The target was a Nif11 domain-containing protein from Lentisphaerota.

Target sequence: MSVESARAFCMRLMADEEFQASLGKAESVDAIKEIIKKDNYDFTQHDLLKIVSELTGKKMTAEELEHEVVGFYRDEVAAGNPKAVENVTGWFRSI

Starting antibody Fv, numbered sequentially along each chain: VH: EVQLVESGGGLVQPGGSLRLSCAASGFTLYNYGIHWVRQAPGKGLEWVASILGDGSYTSYADSVKGRFTISADTSKNTAYLQMNSLRAEDTAVYYCARLELGLLFSSSSGSQSRLDYWGQGTLVTVSS VL: DIQMTQSPSSLSASVGDRVTITCRASQSISKRLAWYQQKPGKAPKLLIYSASTLQSGVPSRFSGSRSGTDFTLTISSLQPEDFATYYCQQNLRTPWTFGQGTKVEIK

The predicted pose of the binder on its target:
Amino acid sequence: MSVESARAFCMRLMADEEFQASLGKAESVDAIKEIIKKDNYDFTQHDLLKIVSELTGKKMTAEELEHEVVGFYRDEVAAGNPKAVENVTGWFRSI
Amino acid sequence: EVQLVESGGGLVQPGGSLRLSCAASGFTLYNYGIHWVRQAPGKGLEWVASILGDGSYTSYADSVKGRFTISADTSKNTAYLQMNSLRAEDTAVYYCARLELGLLFSSSSGSQSRLDYWGQGTLVTVSS
Amino acid sequence: DIQMTQSPSSLSASVGDRVTITCRASQSISKRLAWYQQKPGKAPKLLIYSASTLQSGVPSRFSGSRSGTDFTLTISSLQPEDFATYYCQQNLRTPWTFGQGTKVEIK
Repeated sequence: MSVESARAFCMRLMADEEFQASLGKAESVDAIKEIIKKDNYDFTQHDLLKIVSELTGKKMTAEELEHEVVGFYRDEVAAGNPKAVENVTGWFRSI
Repeated sequence: EVQLVESGGGLVQPGGSLRLSCAASGFTLYNYGIHWVRQAPGKGLEWVASILGDGSYTSYADSVKGRFTISADTSKNTAYLQMNSLRAEDTAVYYCARLELGLLFSSSSGSQSRLDYWGQGTLVTVSS
Repeated sequence: DIQMTQSPSSLSASVGDRVTITCRASQSISKRLAWYQQKPGKAPKLLIYSASTLQSGVPSRFSGSRSGTDFTLTISSLQPEDFATYYCQQNLRTPWTFGQGTKVEIK
């Protein structure tokens, strides 16, 4: 479940900043996985990369996407959770 | 050109039901979202419900939860608001508005979601 | 819930005047604020999003700014077609609340 689920997740992130921020506020990688599972999203890193490439019009590598994710969570949400970047990065690498 | 056309409003008794439609043209609903926003006579704007165009996520104002259901039919490029158990306080002009989505993982000012196009509204009157 | 408090509720001004409308959020919303214009009998129209970004096609006399939780819509030189009610809306989280509105009347 796959590319469609990854697309739904990306659309939710783009529309719902509180949902996006909740990933940075989670206390662990497992907590991020539960947030995603609770809303019935189910996708691989490959699915996510495919959708991000389609939405941005650029082919991105896993390293490039990770860099964008790290930068975003460091700058926007990390102030309240010093482990935010570590947790989001660990989650991204686990999928 | 981007257009949203609401329909389905009318006069209904308390406890009755209506289904509003929001027909979209000039863009593919699947790639956007829709908000329903209402305005009681002489009053301000009140958000009612939202849906992402692929149907994957919906949300509702507390005042309508359990009574209203938002949906989208991508094959018809149309969103709907099913309104059940209508009350007098639901009397309003109902607008649908297109939710332009932000950019993924971006904090730049051009990256944020917004309601960039609105229909002209459809009147719902709930009265004995 | 995030409350959006607009002021003033109404104002009167002459063509050519500089007009300022404020909107205060009950908590931080970052730059997640939009301004809408609504003329009598018409749908709202997006003017500004992300606190200060001008929507395409909107005249440059409109501008927005932010200081903390205080947001300002400014019309640098009021025109006859700017007679309308103006609403702010936060788009950080549900419920996507609007301010109460500010009616701008021409003297």

All structures and outcomes come from computational prediction, and real binding may differ.

## Design 1

VH Tyr30Asp + VL Arg32Lys greatly reduced predicted binding. In CDR-H1, Tyr30 had packed against target Arg7 and formed a backbone hydrogen bond with it, while Arg32 in CDR-L1 had made a salt bridge to target Glu17. The variant could not be placed reliably, leaving the cause unresolved.

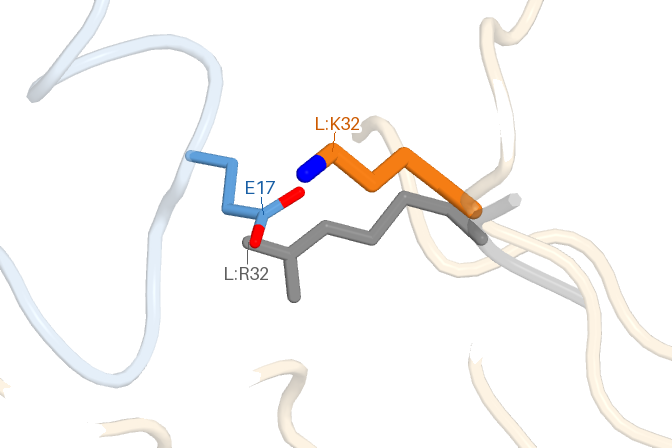
VL Arg32Lys near target Glu17, with the old side chain gray, the new one orange and the target blue. Dashes in these pictures mark polar contacts in a single prediction; the text follows the consensus of the predictions, so the two can differ.

## Design 2

VH Tyr57Leu + Ser106Gly was computed to be highly unfavorable. Tyr57 in CDR-H2 had rested against target Arg12, a good partner for an aromatic ring, and Ser106 in CDR-H3 had grazed target Phe72. Again, no dependable binding geometry emerged.

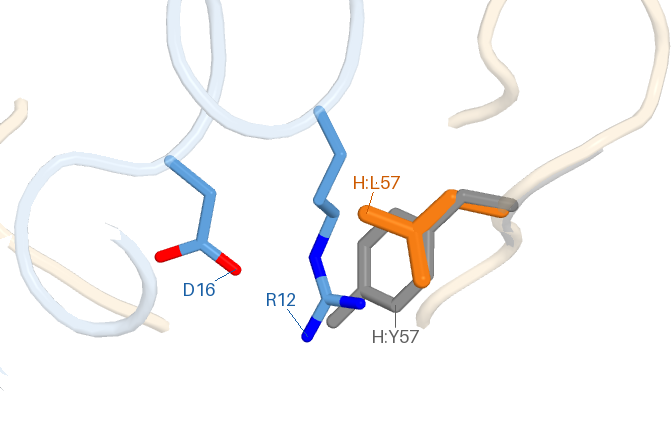
VH Tyr57Leu, overlaid on the earlier pose, with target Arg12 and Asp16.

## Design 3

VL Asn91Lys improved predicted binding and was kept. This CDR-L3 position went from no stable contact to a glancing one with target Glu17, and VH Leu99 gained packing on target Ala15. Positive charge may have suited the acidic surface, although no salt bridge from the lysine appeared.

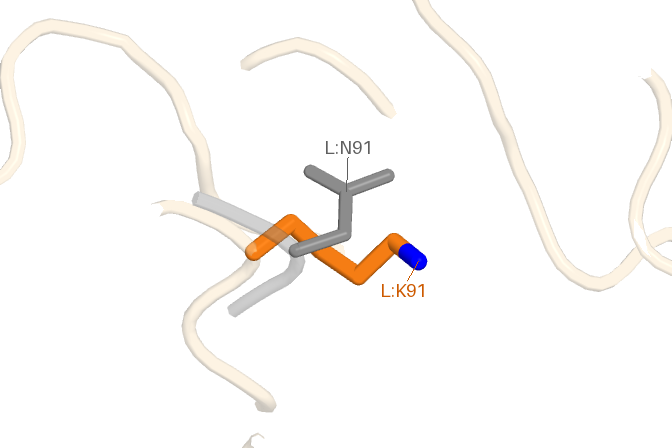
The VL Asn91Lys site.

## Design 4

VH Tyr30Trp + VL Leu92Phe was computed to be favorable and became the best design so far. Trp30 preserved the contacts with target Arg7. In CDR-L3, Phe92 packed against target Glu18, which leucine had only brushed. VH Ser113 gained hydrogen bonds to target Glu17 as VL Arg32 lost its salt bridge there. The larger rings may have fitted more closely, but their contributions were not separated.

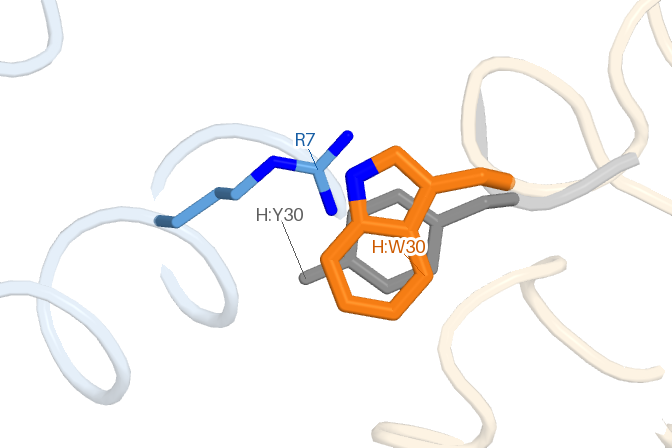
VH Tyr30Trp beside target Arg7.

## Design 5

With VH Trp30Phe, predicted binding was reduced. Phenylalanine still packed on target Arg7, but the backbone hydrogen bond disappeared. Since that bond did not involve the side chain, the change of ring may have shifted the loop.

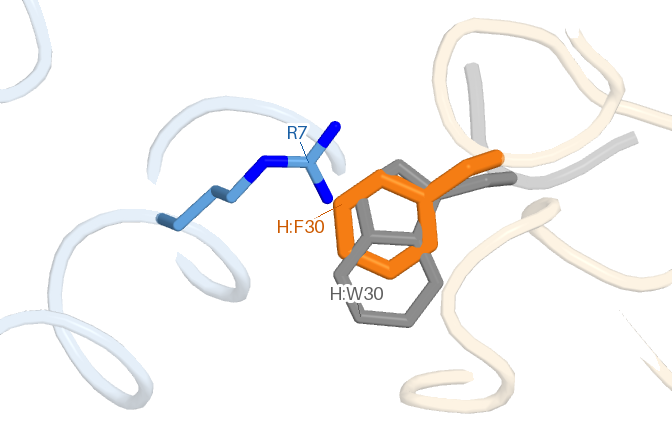
VH Trp30Phe beside target Arg7.

## Design 6

Predicted binding fell sharply with VH Leu52Phe + VL Arg32Val. In CDR-H2, Phe52 covered target Met11, Arg12 and Ala15 as leucine had. Val32 still touched target Glu17 but could not make the salt bridges that arginine had by then formed with Glu18 and Glu76. VH Leu104 and Phe105 also lost packing on target Leu13. Lost charge pairing and added bulk were both plausible causes.

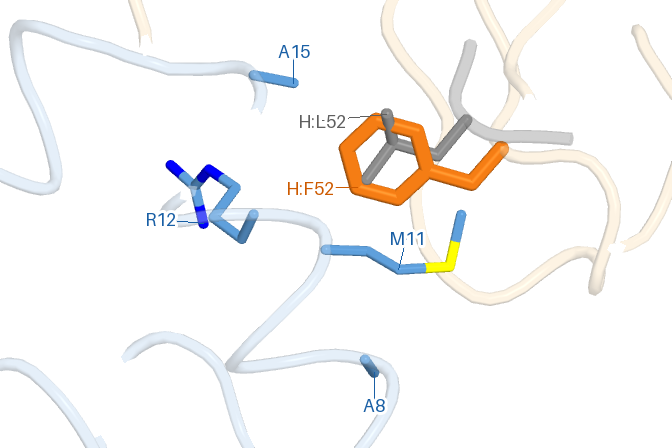
VH Leu52Phe with target Ala8, Met11, Arg12 and Ala15.

## Design 7

VH Asp54Ile + VL Phe92Asn was computed to be strongly unfavorable. The mutations removed the CDR-H2 carboxylate that paired with target Arg7 and the ring that lay against target Glu18. The model gave no trustworthy complex in which to judge their replacements.

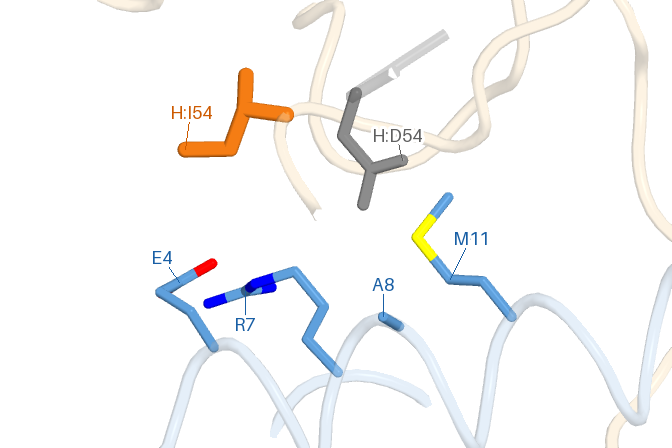
VH Asp54Ile with target Glu4, Arg7, Ala8 and Met11.

## Design 8

VH Tyr57Lys + VL Phe92Trp reduced predicted binding substantially. Tyr57 had both packed against and hydrogen-bonded to target Arg12, whereas lysine brought a like charge close to it. Trp92 extended its packing from target Glu18 to Glu17 and Ala21, but repulsion may have outweighed any benefit.

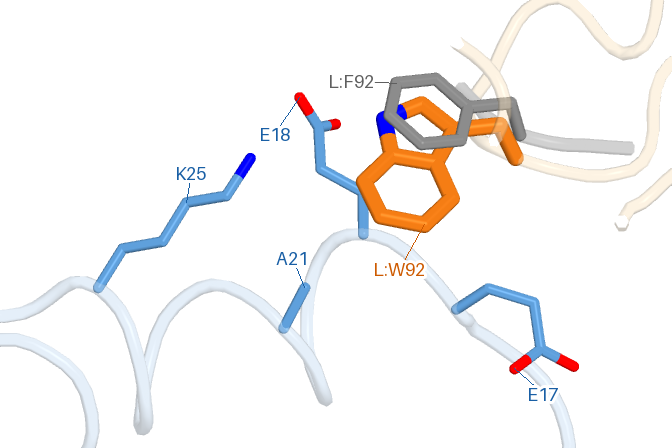
VL Phe92Trp with target Glu17, Glu18, Ala21 and Lys25.

## Design 9

VH Ser107Ala + VL Arg32Asn lowered predicted binding. In CDR-H3, Ala107 gave up serine's marginal contact with target Phe72. Asn32 stayed against target Glu17 without the salt bridges to Glu18 and Glu76. As with valine, a neutral residue probably suited this acidic patch less well, although neither was tested alone.

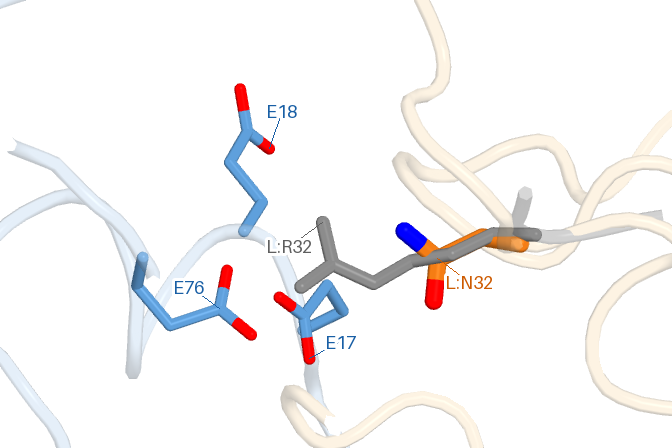
VL Arg32Asn with target Glu17, Glu18 and Glu76.

## Design 10

For VH Tyr57Lys + VL Trp96Tyr, the computed effect was very unfavorable. Lys57 again replaced a hydrogen bond to target Arg12 with a like charge, while Tyr96 in CDR-L3 lost a faint contact with target Asp16. The recurrence with a different partner mutation strengthened the case for repulsion.

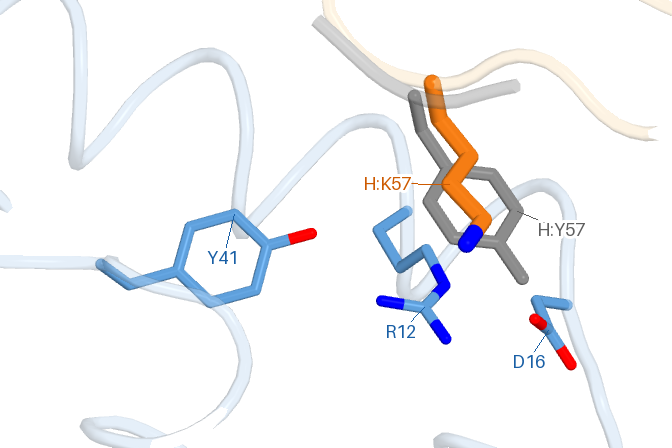
VH Tyr57Lys with target Arg12, Asp16 and Tyr41.

## Design 11

VH Trp30Tyr + Asp54Trp markedly reduced predicted binding. Tyr30 hydrogen-bonded to target Glu4 and Arg7, and Trp54 packed on both in place of aspartate's salt bridge to Arg7. VH Gly102 lost its backbone hydrogen bond to target Met14, suggesting that the new contacts displaced CDR-H3.

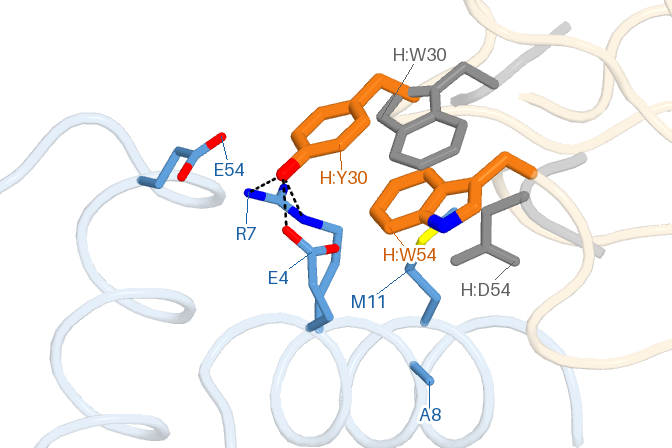
VH Trp30Tyr + Asp54Trp with target Glu4, Arg7, Ala8, Met11 and Glu54.

## Design 12

VH Asp54Trp alone was also computed to be highly unfavorable. The aspartate that paired with target Arg7 was gone, and the binder's position became uncertain. Together with the isoleucine variant, this suggested that larger hydrophobic residues fitted poorly here.

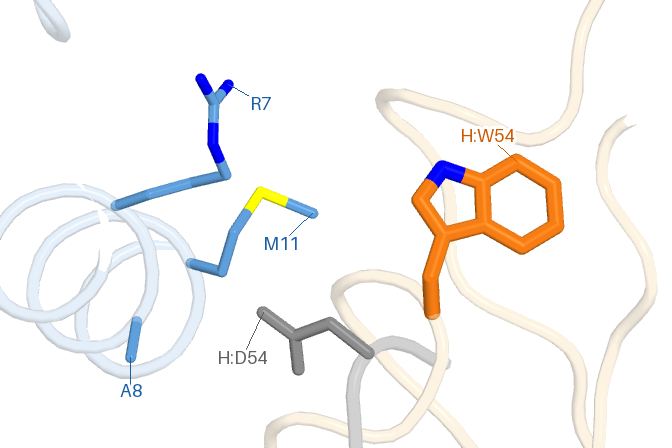
VH Asp54Trp with target Arg7, Ala8 and Met11.

## Design 13

VH Trp30Met + Leu103Lys improved predicted binding, and both mutations were carried forward. Met30 only skimmed target Arg7 and Met11, without tryptophan's backbone hydrogen bond. In CDR-H3, position 103 exchanged a light touch on target Met14 for one on Gln20. VH Asp54 even lost its salt bridge to Arg7. The contacts did not explain the gain, but indicated that these bonds to Arg7 were dispensable.

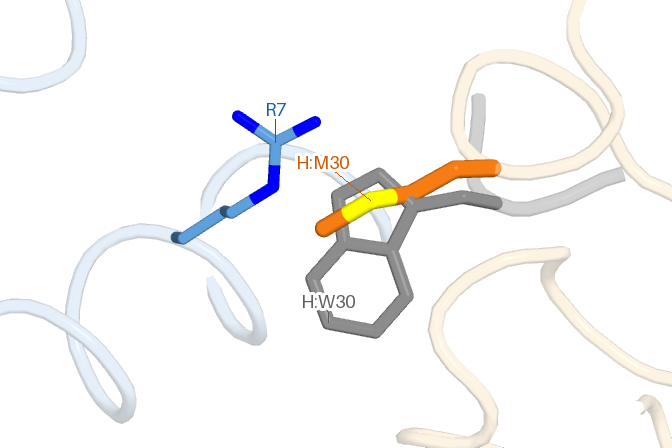
VH Trp30Met beside target Arg7.

## Design 14

A large reduction in predicted binding followed VH Tyr32Gly + Leu99Ile. In CDR-H1, Gly32 remained marginal to target Met11, as tyrosine had been. In CDR-H3, Ile99 scarcely reached target Ala15, where leucine had packed, and VL Arg32 and Phe92 lost interactions with target Glu18. Removing the ring or moving the side-chain branch may have unsettled the loops.

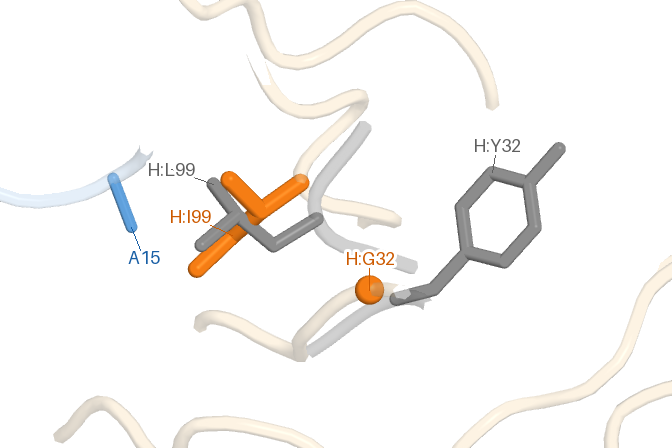
VH Tyr32Gly + Leu99Ile with target Ala15.

## Design 15

VH Asn31Phe + Ser56Arg was computed to be strongly unfavorable. Phe31 in CDR-H1 stayed peripheral, brushing target Met11 and Glu54 instead of Arg7 and Met11. Arg56 in CDR-H2 packed on target Ala8, as serine had. VH Leu99 lost target Ala15 and VH Phe105 lost its backbone hydrogen bond to target Gln20, so the added bulk may have shifted the binder.

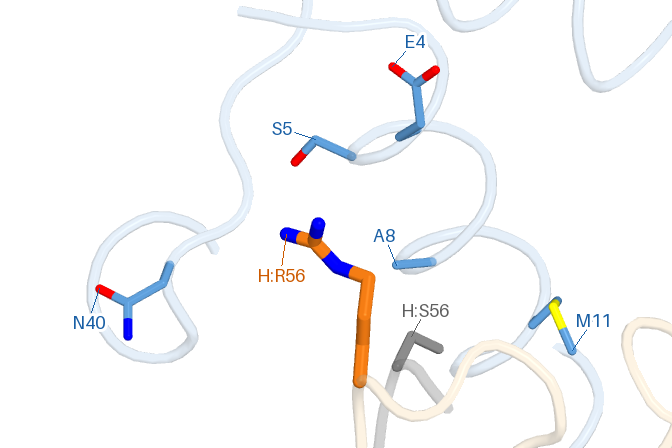
VH Ser56Arg with target Glu4, Ser5, Ala8, Met11 and Asn40.

## The final design

Design 13 was the best overall, with a confidently modelled interface and predicted binding greatly improved over the start. It carried VH Tyr30Met + Leu103Lys and VL Asn91Lys + Leu92Phe.

Final sequence: VH: EVQLVESGGGLVQPGGSLRLSCAASGFTLMNYGIHWVRQAPGKGLEWVASILGDGSYTSYADSVKGRFTISADTSKNTAYLQMNSLRAEDTAVYYCARLELGKLFSSSSGSQSRLDYWGQGTLVTVSS VL: DIQMTQSPSSLSASVGDRVTITCRASQSISKRLAWYQQKPGKAPKLLIYSASTLQSGVPSRFSGSRSGTDFTLTISSLQPEDFATYYCQQKFRTPWTFGQGTKVEIK

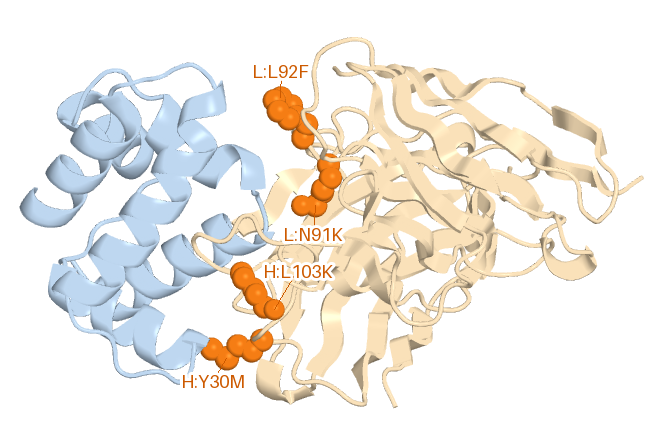
The final complex, with the target pale blue, the binder pale orange and the mutated side chains as orange spheres.

The predictions favored hydrophobic cover for the target's helical face. VH Leu52, Leu99 and Leu101 covered target Ala15, with Leu52 and Leu101 also on Met11. VH Leu104 met target Cys10, Leu13 and Met14, while VH Phe105 reached target Leu13, Leu65, Val69, Phe72 and Tyr73. Backbone hydrogen bonds from VH Gly102 and Phe105 to target Met14 and Gln20 accompanied this packing.

Around target Glu17 and Glu18, the models preferred positive charge at VL 32 and 91, a ring at VL 92 and hydrogen bonding from VH Ser113. In CDR-H2, they favored tyrosine at VH 57, facing target Arg12, and small polar residues at VH 54 and 56. They argued against lysine beside target Arg12, bulky hydrophobic residues at VH 54 and neutral replacements for VL Arg32, though of these only Asp54Trp was tested alone.